Shaping a nanobody against a Porphyromonadaceae hemagglutinin

Our target is a hemagglutinin from a Porphyromonadaceae bacterium, possibly just one domain of it: MIIKSTNLSKSPLMEFFQVMKLIAGYLGKEDMETLKLAVVATAFLVGFDTLDAAVKQADKSGFTTVKRERDSVRDNTFVGFMEFLRSMTRYPDPDVSEAARRLLFVTEKYGKSIQAMAREQETSILHNWVGDMRQTGNVALLEKLTHLPWIDKIDEENTQYEATHISSTEEKSTYVTGLTDKARKEMQKAFENLCEAINSHAFIDGETPYIGLADKINVEVANAQQLAKSRATLLKNKKKKKQEKQ

Our starting binder is a nanobody of 124 residues: QVKLEESGGGSVQTGGSLRLTCAASGRTLSLYKMGWFRQAPGKEREFVSGINRGGSGTGYADSVKGRFTISRDNAKNTVDLQMNSLKPEDTAIYYCAAQFDVHRSLSVSNADYWGQGTQVTVSS

Here is the predicted structure of the unmutated complex.
């Protein structure tokens, strides 16, 4: 069969949506009637429009807007603190410049671009980082640089993001799961039917007219499956580390 | 190839109604977002109304909201525009358009196929 897999069950909703969007684009470059795919392509594209509408409605929730704003505020305050530390490494008093270098060293062991990480990973890292910054030795270094309560402010903004995320998740699991789950199931079924028709016509009428489209579909599915596998490995390793620390 | 044909145009007095129909041959309209555009003398072609492939998502220009209703019948391979409470400002050639692309909004520059147009004239 020239379509190798349609299994996207391990992909998060937005990765699944992106795969369907790319495949819809590839269908547009083909003559669906000449390929004898017009019926299954219609069902696929209708399913895509339904999924697109469901995803857009979830994005317009009030929690989604507030969550995005609070993520931005948190990131800006953290970047402001890092820029402050970097500038203070150039301060003429060596006690001040050494304190800045030590705090940068502590912070950079959590990663070079904490604010660019996935929002939920950032929340956990910032929580641990705040704990480190509040250790007695690091508080003493902070006092050499500033009396401004940078750490307390970052903690407050990280906590506000976390609370918004929890509230958004609870609303999303009540409303959005119902709409997007149905739309996703219908989209997956229409996708499976499209691929079955491609395989059947390739078998009956020859593969040559279908190979170009099939190759593009196979690449997108394989890419999504690899992302899901890599994410599962990362989460498994993180859980193992947490259990070893207990 | 898609060939789009508009019908239902004509002359009507202010406050009257017309129903435009777009029918296709060659290709299944259900593969496309569909819409109506219009061009008044001396003006550029402008968006009037659009409808998604499933028929549930519709859009209207502000100037026609509440007066015009777009609908589609994929079994008949048609798209209709019900135009009520017509005004002299609605006088134009009305064009049916089909767009496949899922990434871009229905627009003059993004539409793949056009009909030849039907004249609508609204007299005072």
């Amino acid at each position: 069969m020239i379509i190798k897999s349609t299994n996207l069950s391990k992909s998060p909703l937005m990765e699944f949506f992106q795969v369907m969007k790319l495949i819809a684009g590839y269908l547009g470059k083909e003559d669906m009637e000449t390929l004898k795919l017009a019926v299954v392509a219609t069902a696929f594209l209708v399913g895509f429009d339904t999924l697109d509408a469901a995803v857009k409605q979830a994005d317009k929730s009030g929690f989604t807007t507030v969550k995005r704003e609070r993520d931005s505020v948190r990131d800006n305050t953290f970047v402001g603190f890092m820029e402050f530390l970097r500038s203070m490494t150039r301060y003429p008093d060596p006690d001040v410049s050494e304190a800045a270098r030590r705090l940068l060293f502590v912070t950079e062991k959590y990663g070079k671009s904490i604010q660019a990480m996935a929002r939920e990973q950032e929340t956990s890292i910032l929580h641990n980082w705040v704990g480190d910054m509040r250790q007695t030795g690091n508080v003493a270094l902070l006092e050499k640089l500033t009396h401004l309560p940078w750490i307390d402010k970052i903690d407050e903004e990280n906590t506000q993001y976390e609370a918004t995320h929890i509230s958004s998740t609870e609303e999303k699991s009540t409303y959005v799961t119902g709409l997007t789950d149905k739309a996703r199931k219908e989209m997956q079924k229409a996708f499976e039917n499209l691929c079955e028709a491609i395989n059947s016509h390739a078998f009956i009428d020859g593969e040559t007219p279908y190979i170009g489209l099939a190759d593009k579909i196979n690449v997108e599915v394989a890419n999504a499956q690899q992302l899901a596998k890599s994410r599962a490995t990362l989460l498994k390793n993180k859980k193992k580390k947490k259990q070893e620390k207990q | 190839q898609v060939k789009l044909e508009e019908s239902g145009g004509g002359s009507v007095q202010t406050g009257g109604s017309l129903r435009l129909t777009c029918a296709a041959s060659g290709r299944t309209l259900s593969l496309y977002k569909m819409g109506w555009f219009r061009q008044a003398p001396g003006k550029e072609r402008e968006f009037v109304s659009g409808i998604n492939r499933g028929g549930s998502g519709t859009g209207y220009a502000d100037s026609v909201k509440g007066r015009f209703t777009i609908s589609r019948d994929n079994a008949k391979n048609t798209v209709d525009l019900q135009m009520n409470s017509l005004k002299p400002e609605d006088t134009a050639i009305y064009y049916c358009a089909a767009q496949f692309d899922v990434h871009r909004s229905l627009s003059v520059s993004n539409a793949d196929y056009w009909g030849q147009g039907t004249q609508v004239t609204v007299s005072s």

The site is a largely helical surface of the target, where hydrophobic residues such as A24, L27, A41, L45 and F48 lie among charged ones such as K21, D31, E33 and D49. The nanobody reaches it with all three CDR loops. Residues are numbered sequentially along each chain, with no antibody scheme, and mutations are always in the binder. Every structure and outcome here is computed, and none has been checked by experiment. Each variant is built on the best design so far, the current lead, and compared with it.

We begin in CDR1. If you make L31F, predicted binding goes down. The binder's L31 packs against the target's A41 and T42, and with phenylalanine there is no reliable pose. A rigid ring may fit this spot less well than a branched aliphatic chain.

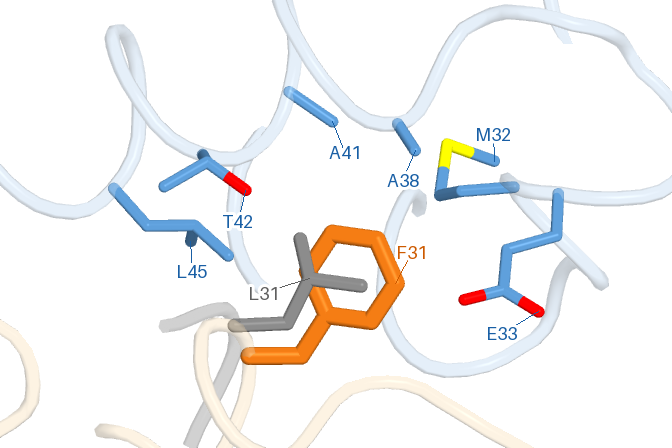
L31F near target M32, A41 and T42, with the old side chain in gray, the new one in orange and target residues in blue. In every panel, a dashed line is a polar contact in that particular model; the discussion ignores those that don't recur across predictions.

With R27Q/R53K, predicted binding weakens sharply. The binder's R27, in CDR1, forms a salt bridge with target D31 and rests against E33. Its R53, in CDR2, lies on target L45 and holds D49 through both a salt bridge and a backbone hydrogen bond. The double mutant cannot be placed with confidence, and this variant alone cannot tell us which change is responsible.

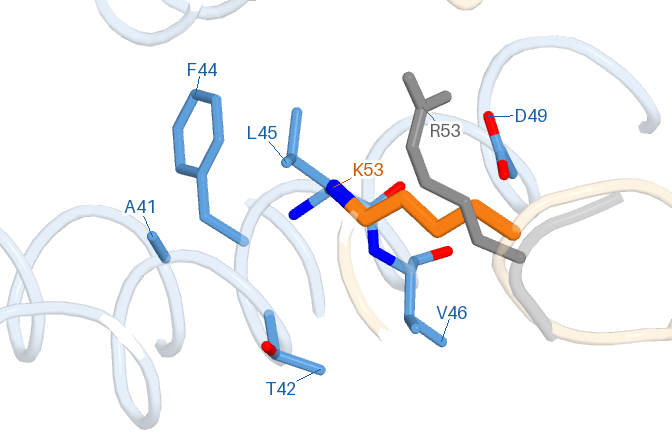
R53K near target L45, V46 and D49, with the variant laid onto the earlier design's pose.

The binder with L31Y is predicted to underperform the current lead. Leucine's packing on target A41 and T42 again gives way to an uncertain pose. Both aromatic replacements have lost ground, which suggests that ring size or shape is the trouble.

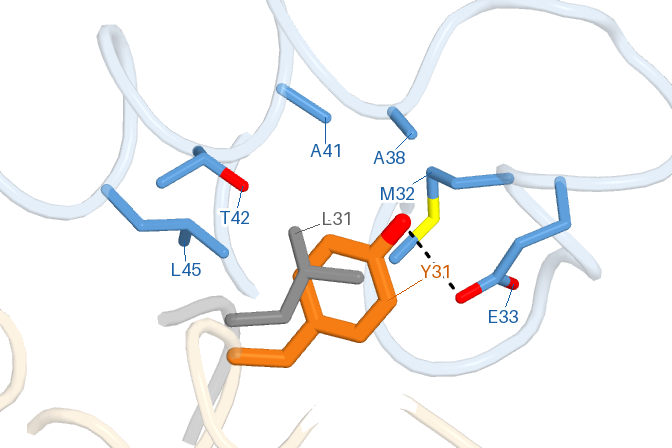
L31Y near target M32, A41 and T42.

The S30K variant shows much poorer predicted binding. The binder's S30, in CDR1, hydrogen-bonds to target T42. Lysine trades that short hydroxyl for a long, charged chain, probably ill suited to so close a contact, and no dependable pose emerges.

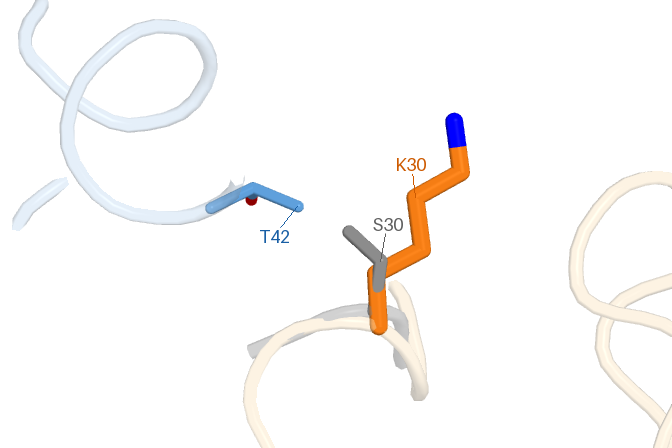
S30K beside target T42.

For R53K on its own, predicted binding deteriorates badly. The pose becomes uncertain, so this mutation is enough to account for the earlier double mutant's loss. Lysine keeps the positive charge, so the likely lesson is that target D49 and L45 call for arginine's reach and its flat guanidinium group, which can donate several hydrogen bonds.

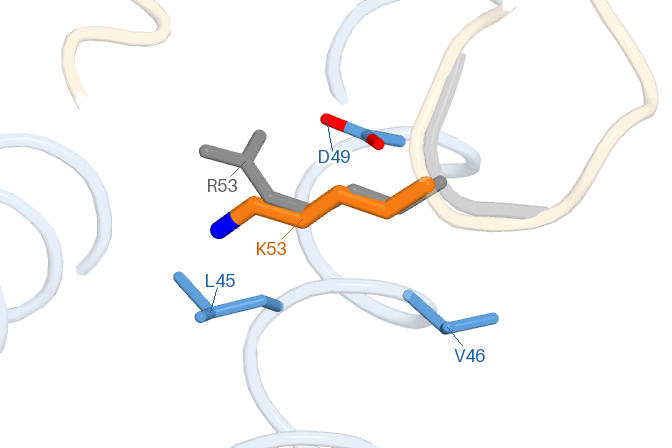
R53K near target L45, V46 and D49, with the variant overlaid on the earlier design's pose.

If you make S30N/R53V, predicted binding drops steeply. Asparagine changes the partner of target T42, and valine, though hydrophobic, has no charge to offer target D49. There is no trustworthy pose, and we cannot divide the blame.

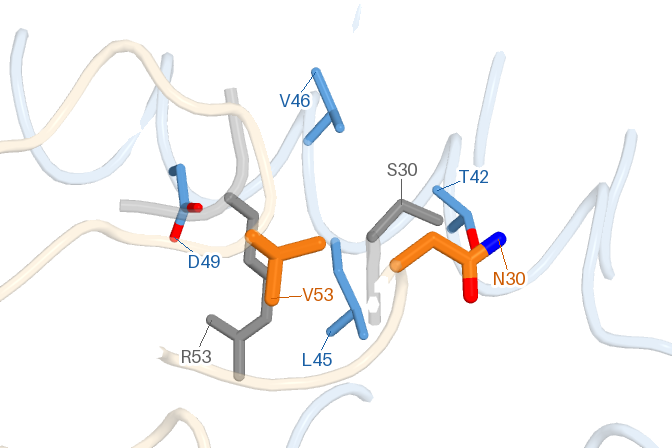
S30N/R53V near target T42, L45, V46 and D49.

With F100A, in CDR3, predicted binding weakens. The binder's F100 lies against target L27, G28 and L45, where glycine's lack of a side chain leaves room for a ring. Alanine gives no convincing pose, presumably because a methyl group covers too little of this hydrophobic patch.

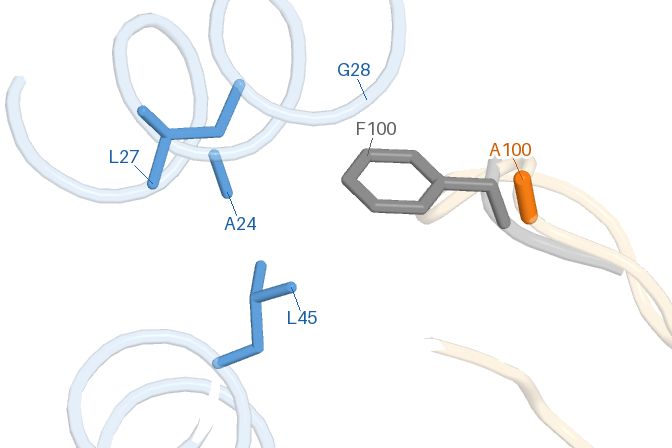
F100A near target A24, L27, G28 and L45.

The binder with R53N falls far behind the current lead in predicted binding. Asparagine can hydrogen-bond, but it is short and neutral and cannot replace the salt bridge to target D49. The pose is unresolved, and polarity alone seems insufficient.

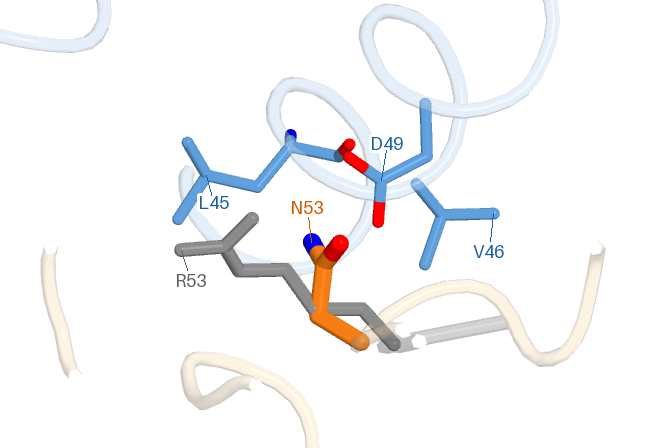
R53N near target L45, V46 and D49, with the variant laid onto the earlier design's pose.

The R27A variant shows essentially unchanged predicted binding. The salt bridge to target D31 disappears, and alanine only grazes E33. Evidently that bridge adds little, perhaps because water competes well for its charges. We keep the current lead.

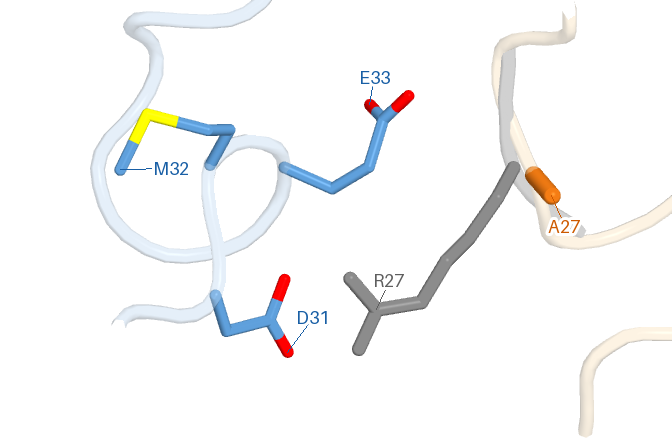
R27A near target D31, M32 and E33.

For R27Y, predicted binding stays about level with the current lead. Tyrosine also gives up target D31 and just brushes E33. Small and large side chains fare alike, so position 27 looks permissive, and we are still on the starting design.

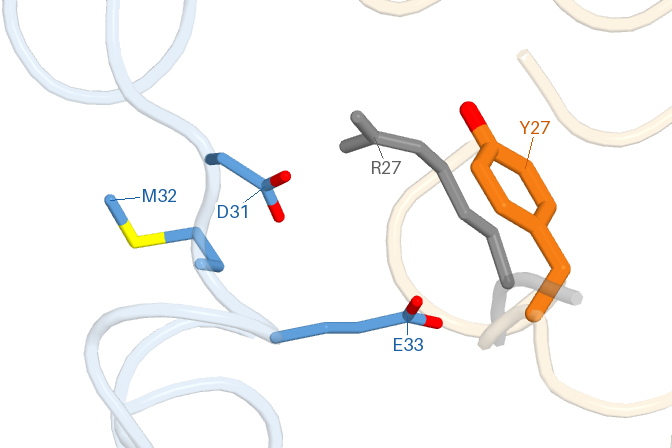
R27Y near target D31, M32 and E33.

If you make S30Q, predicted binding goes down. Glutamine could in principle hydrogen-bond to target T42 as serine does, but its polar group sits farther from the backbone, which may spoil the geometry. The model finds no secure pose.

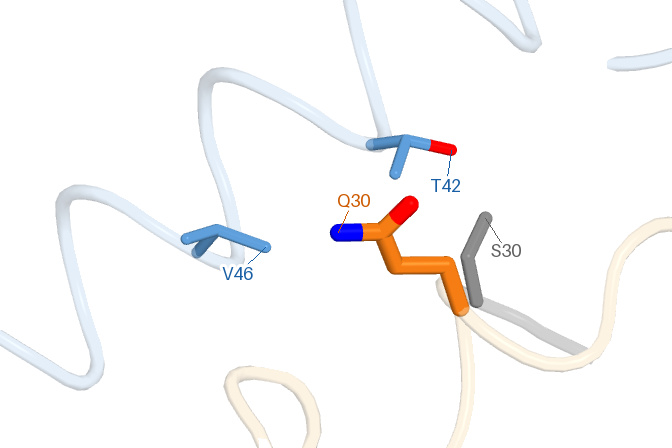
S30Q near target T42 and V46.

With S30Y, predicted binding weakens greatly. Tyrosine retains a hydroxyl, but at the far end of a bulky ring, and serine's bond to target T42 gives way to an uncertain pose. Every replacement here has been larger than serine, so space is plausibly tight.

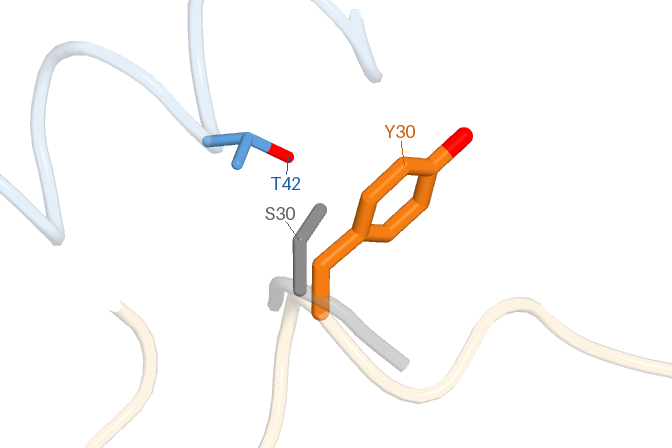
S30Y beside target T42.

The binder with G26H/H103R is predicted to outbind the current lead by a wide margin. In CDR1, histidine at 26 only skims target E33, as glycine did. In CDR3, H103 packed on target K21, while R103 packs on both F17 and K21 and forms a salt bridge with D52, despite bringing its charge close to the target's positive K21 and K56. Elsewhere, binder T28 gains packing on target A38, binder R27 comes off E33, and binder R53 loses its backbone hydrogen bond to D49 but keeps the salt bridge. The contacts point toward R103 as the main contributor, though neither mutation is tested alone. Both carry forward in the new current lead.

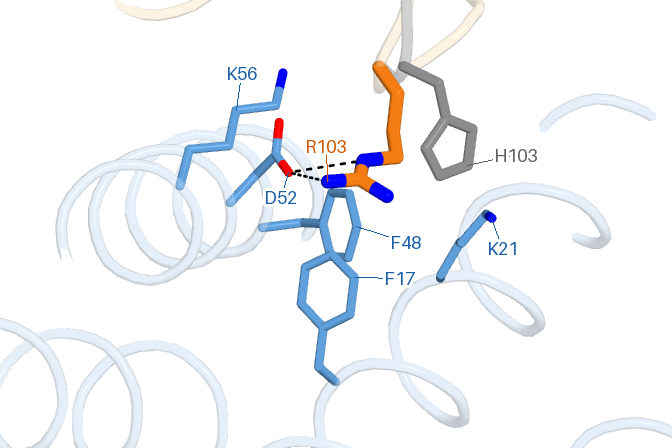
H103R near target F17, K21, D52 and K56, with the old binder laid onto the new pose.

The G54Y variant shows far poorer predicted binding. The binder's G54, in CDR2, makes only glancing contact with target V46, and tyrosine yields no reliable pose. The ring may crowd the helix, or the loop may need a backbone shape that glycine adopts most easily.

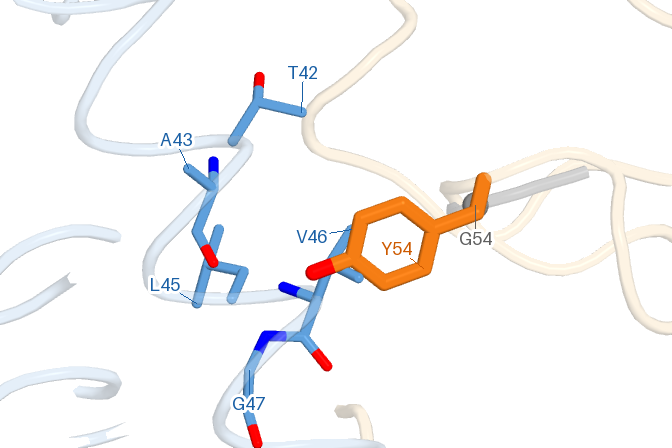
G54Y near target T42, L45 and V46, with the variant laid onto the earlier design's pose.

For H26Y/R53S, predicted binding deteriorates sharply. The binder's H26 hardly meets target E33, whereas R53 supplies packing on L45 and the salt bridge to D49. The variant cannot be positioned confidently. Earlier results make the lost arginine the likelier cause, but tyrosine's effect is not separated.

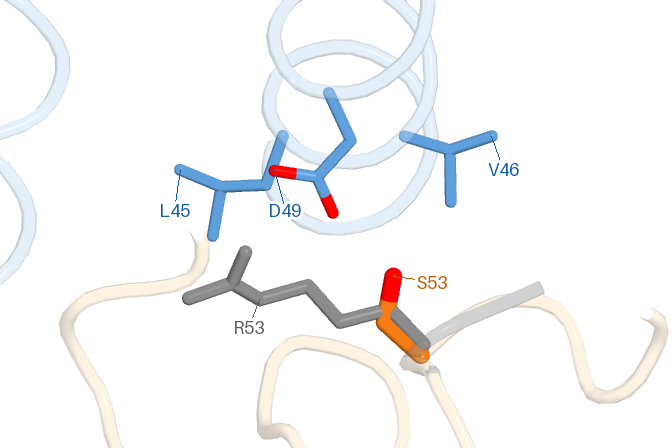
R53S near target L45, V46 and D49, with the variant laid onto the earlier design's pose.

If you make F100W, predicted binding goes up. Tryptophan keeps phenylalanine's packing on target L27, G28 and L45 and adds a hydrogen bond to the backbone of A24. Its indole offers a broad face and an NH donor, which probably explains the gain and fits the loss with alanine. W100 joins the current lead.

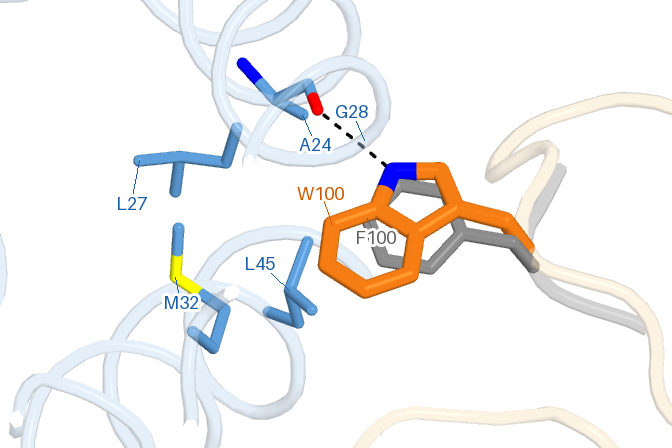
F100W near target A24, L27, G28 and L45.

With R53L/G54L, predicted binding weakens severely. Leucines might seem a match for the target's L45 and V46, but the pair removes the charge that meets D49 and adds bulk in place of glycine. No credible pose results, and either change could be at fault.

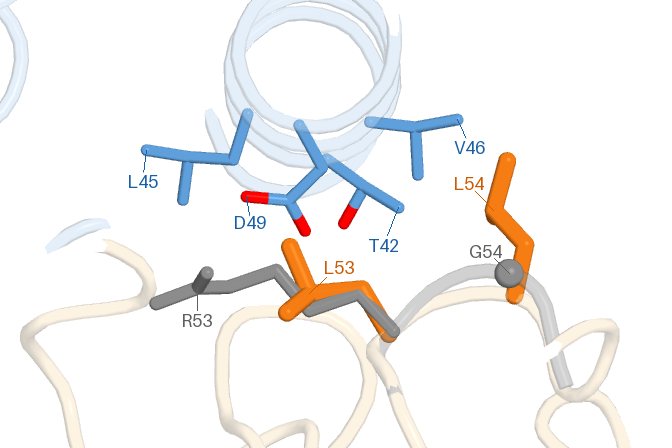
R53L/G54L near target L45, V46 and D49, with the variant laid onto the earlier design's pose.

The best design overall therefore carries G26H/F100W/H103R. Its interface is modelled with confidence, and its predicted binding is far better than at the start: QVKLEESGGGSVQTGGSLRLTCAASHRTLSLYKMGWFRQAPGKEREFVSGINRGGSGTGYADSVKGRFTISRDNAKNTVDLQMNSLKPEDTAIYYCAAQWDVRRSLSVSNADYWGQGTQVTVSS

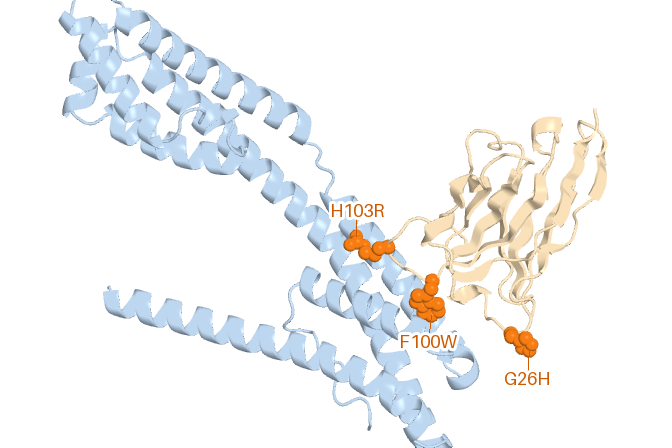
The final complex, with the target in pale blue, the binder in pale orange and the side chains that differ from the start as orange spheres.

So what does this target want? In CDR3, the predictions favor a large aromatic at 100, with tryptophan the best tried, covering target L27, G28 and L45 and bonding to the A24 backbone. Binder V102, never varied, packs on target A24 and F48. Arginine at 103, introduced together with H26, lies along target F17, K21 and F48 and pairs with D52, though target K56 remains close.

In CDR2, they favor arginine at 53 against target L45 and D49, followed by glycine. In CDR1, they favor serine at 30 for target T42, and leucine at 31 against target M32, A41 and T42. Binder T28, also never varied, hydrogen-bonds to target E33 and packs on A38, while position 27 tolerates alanine or tyrosine. The predictions argue against enlarging 30 or 54, putting a ring at 31, cutting 100 down to alanine, or replacing R53, even with lysine.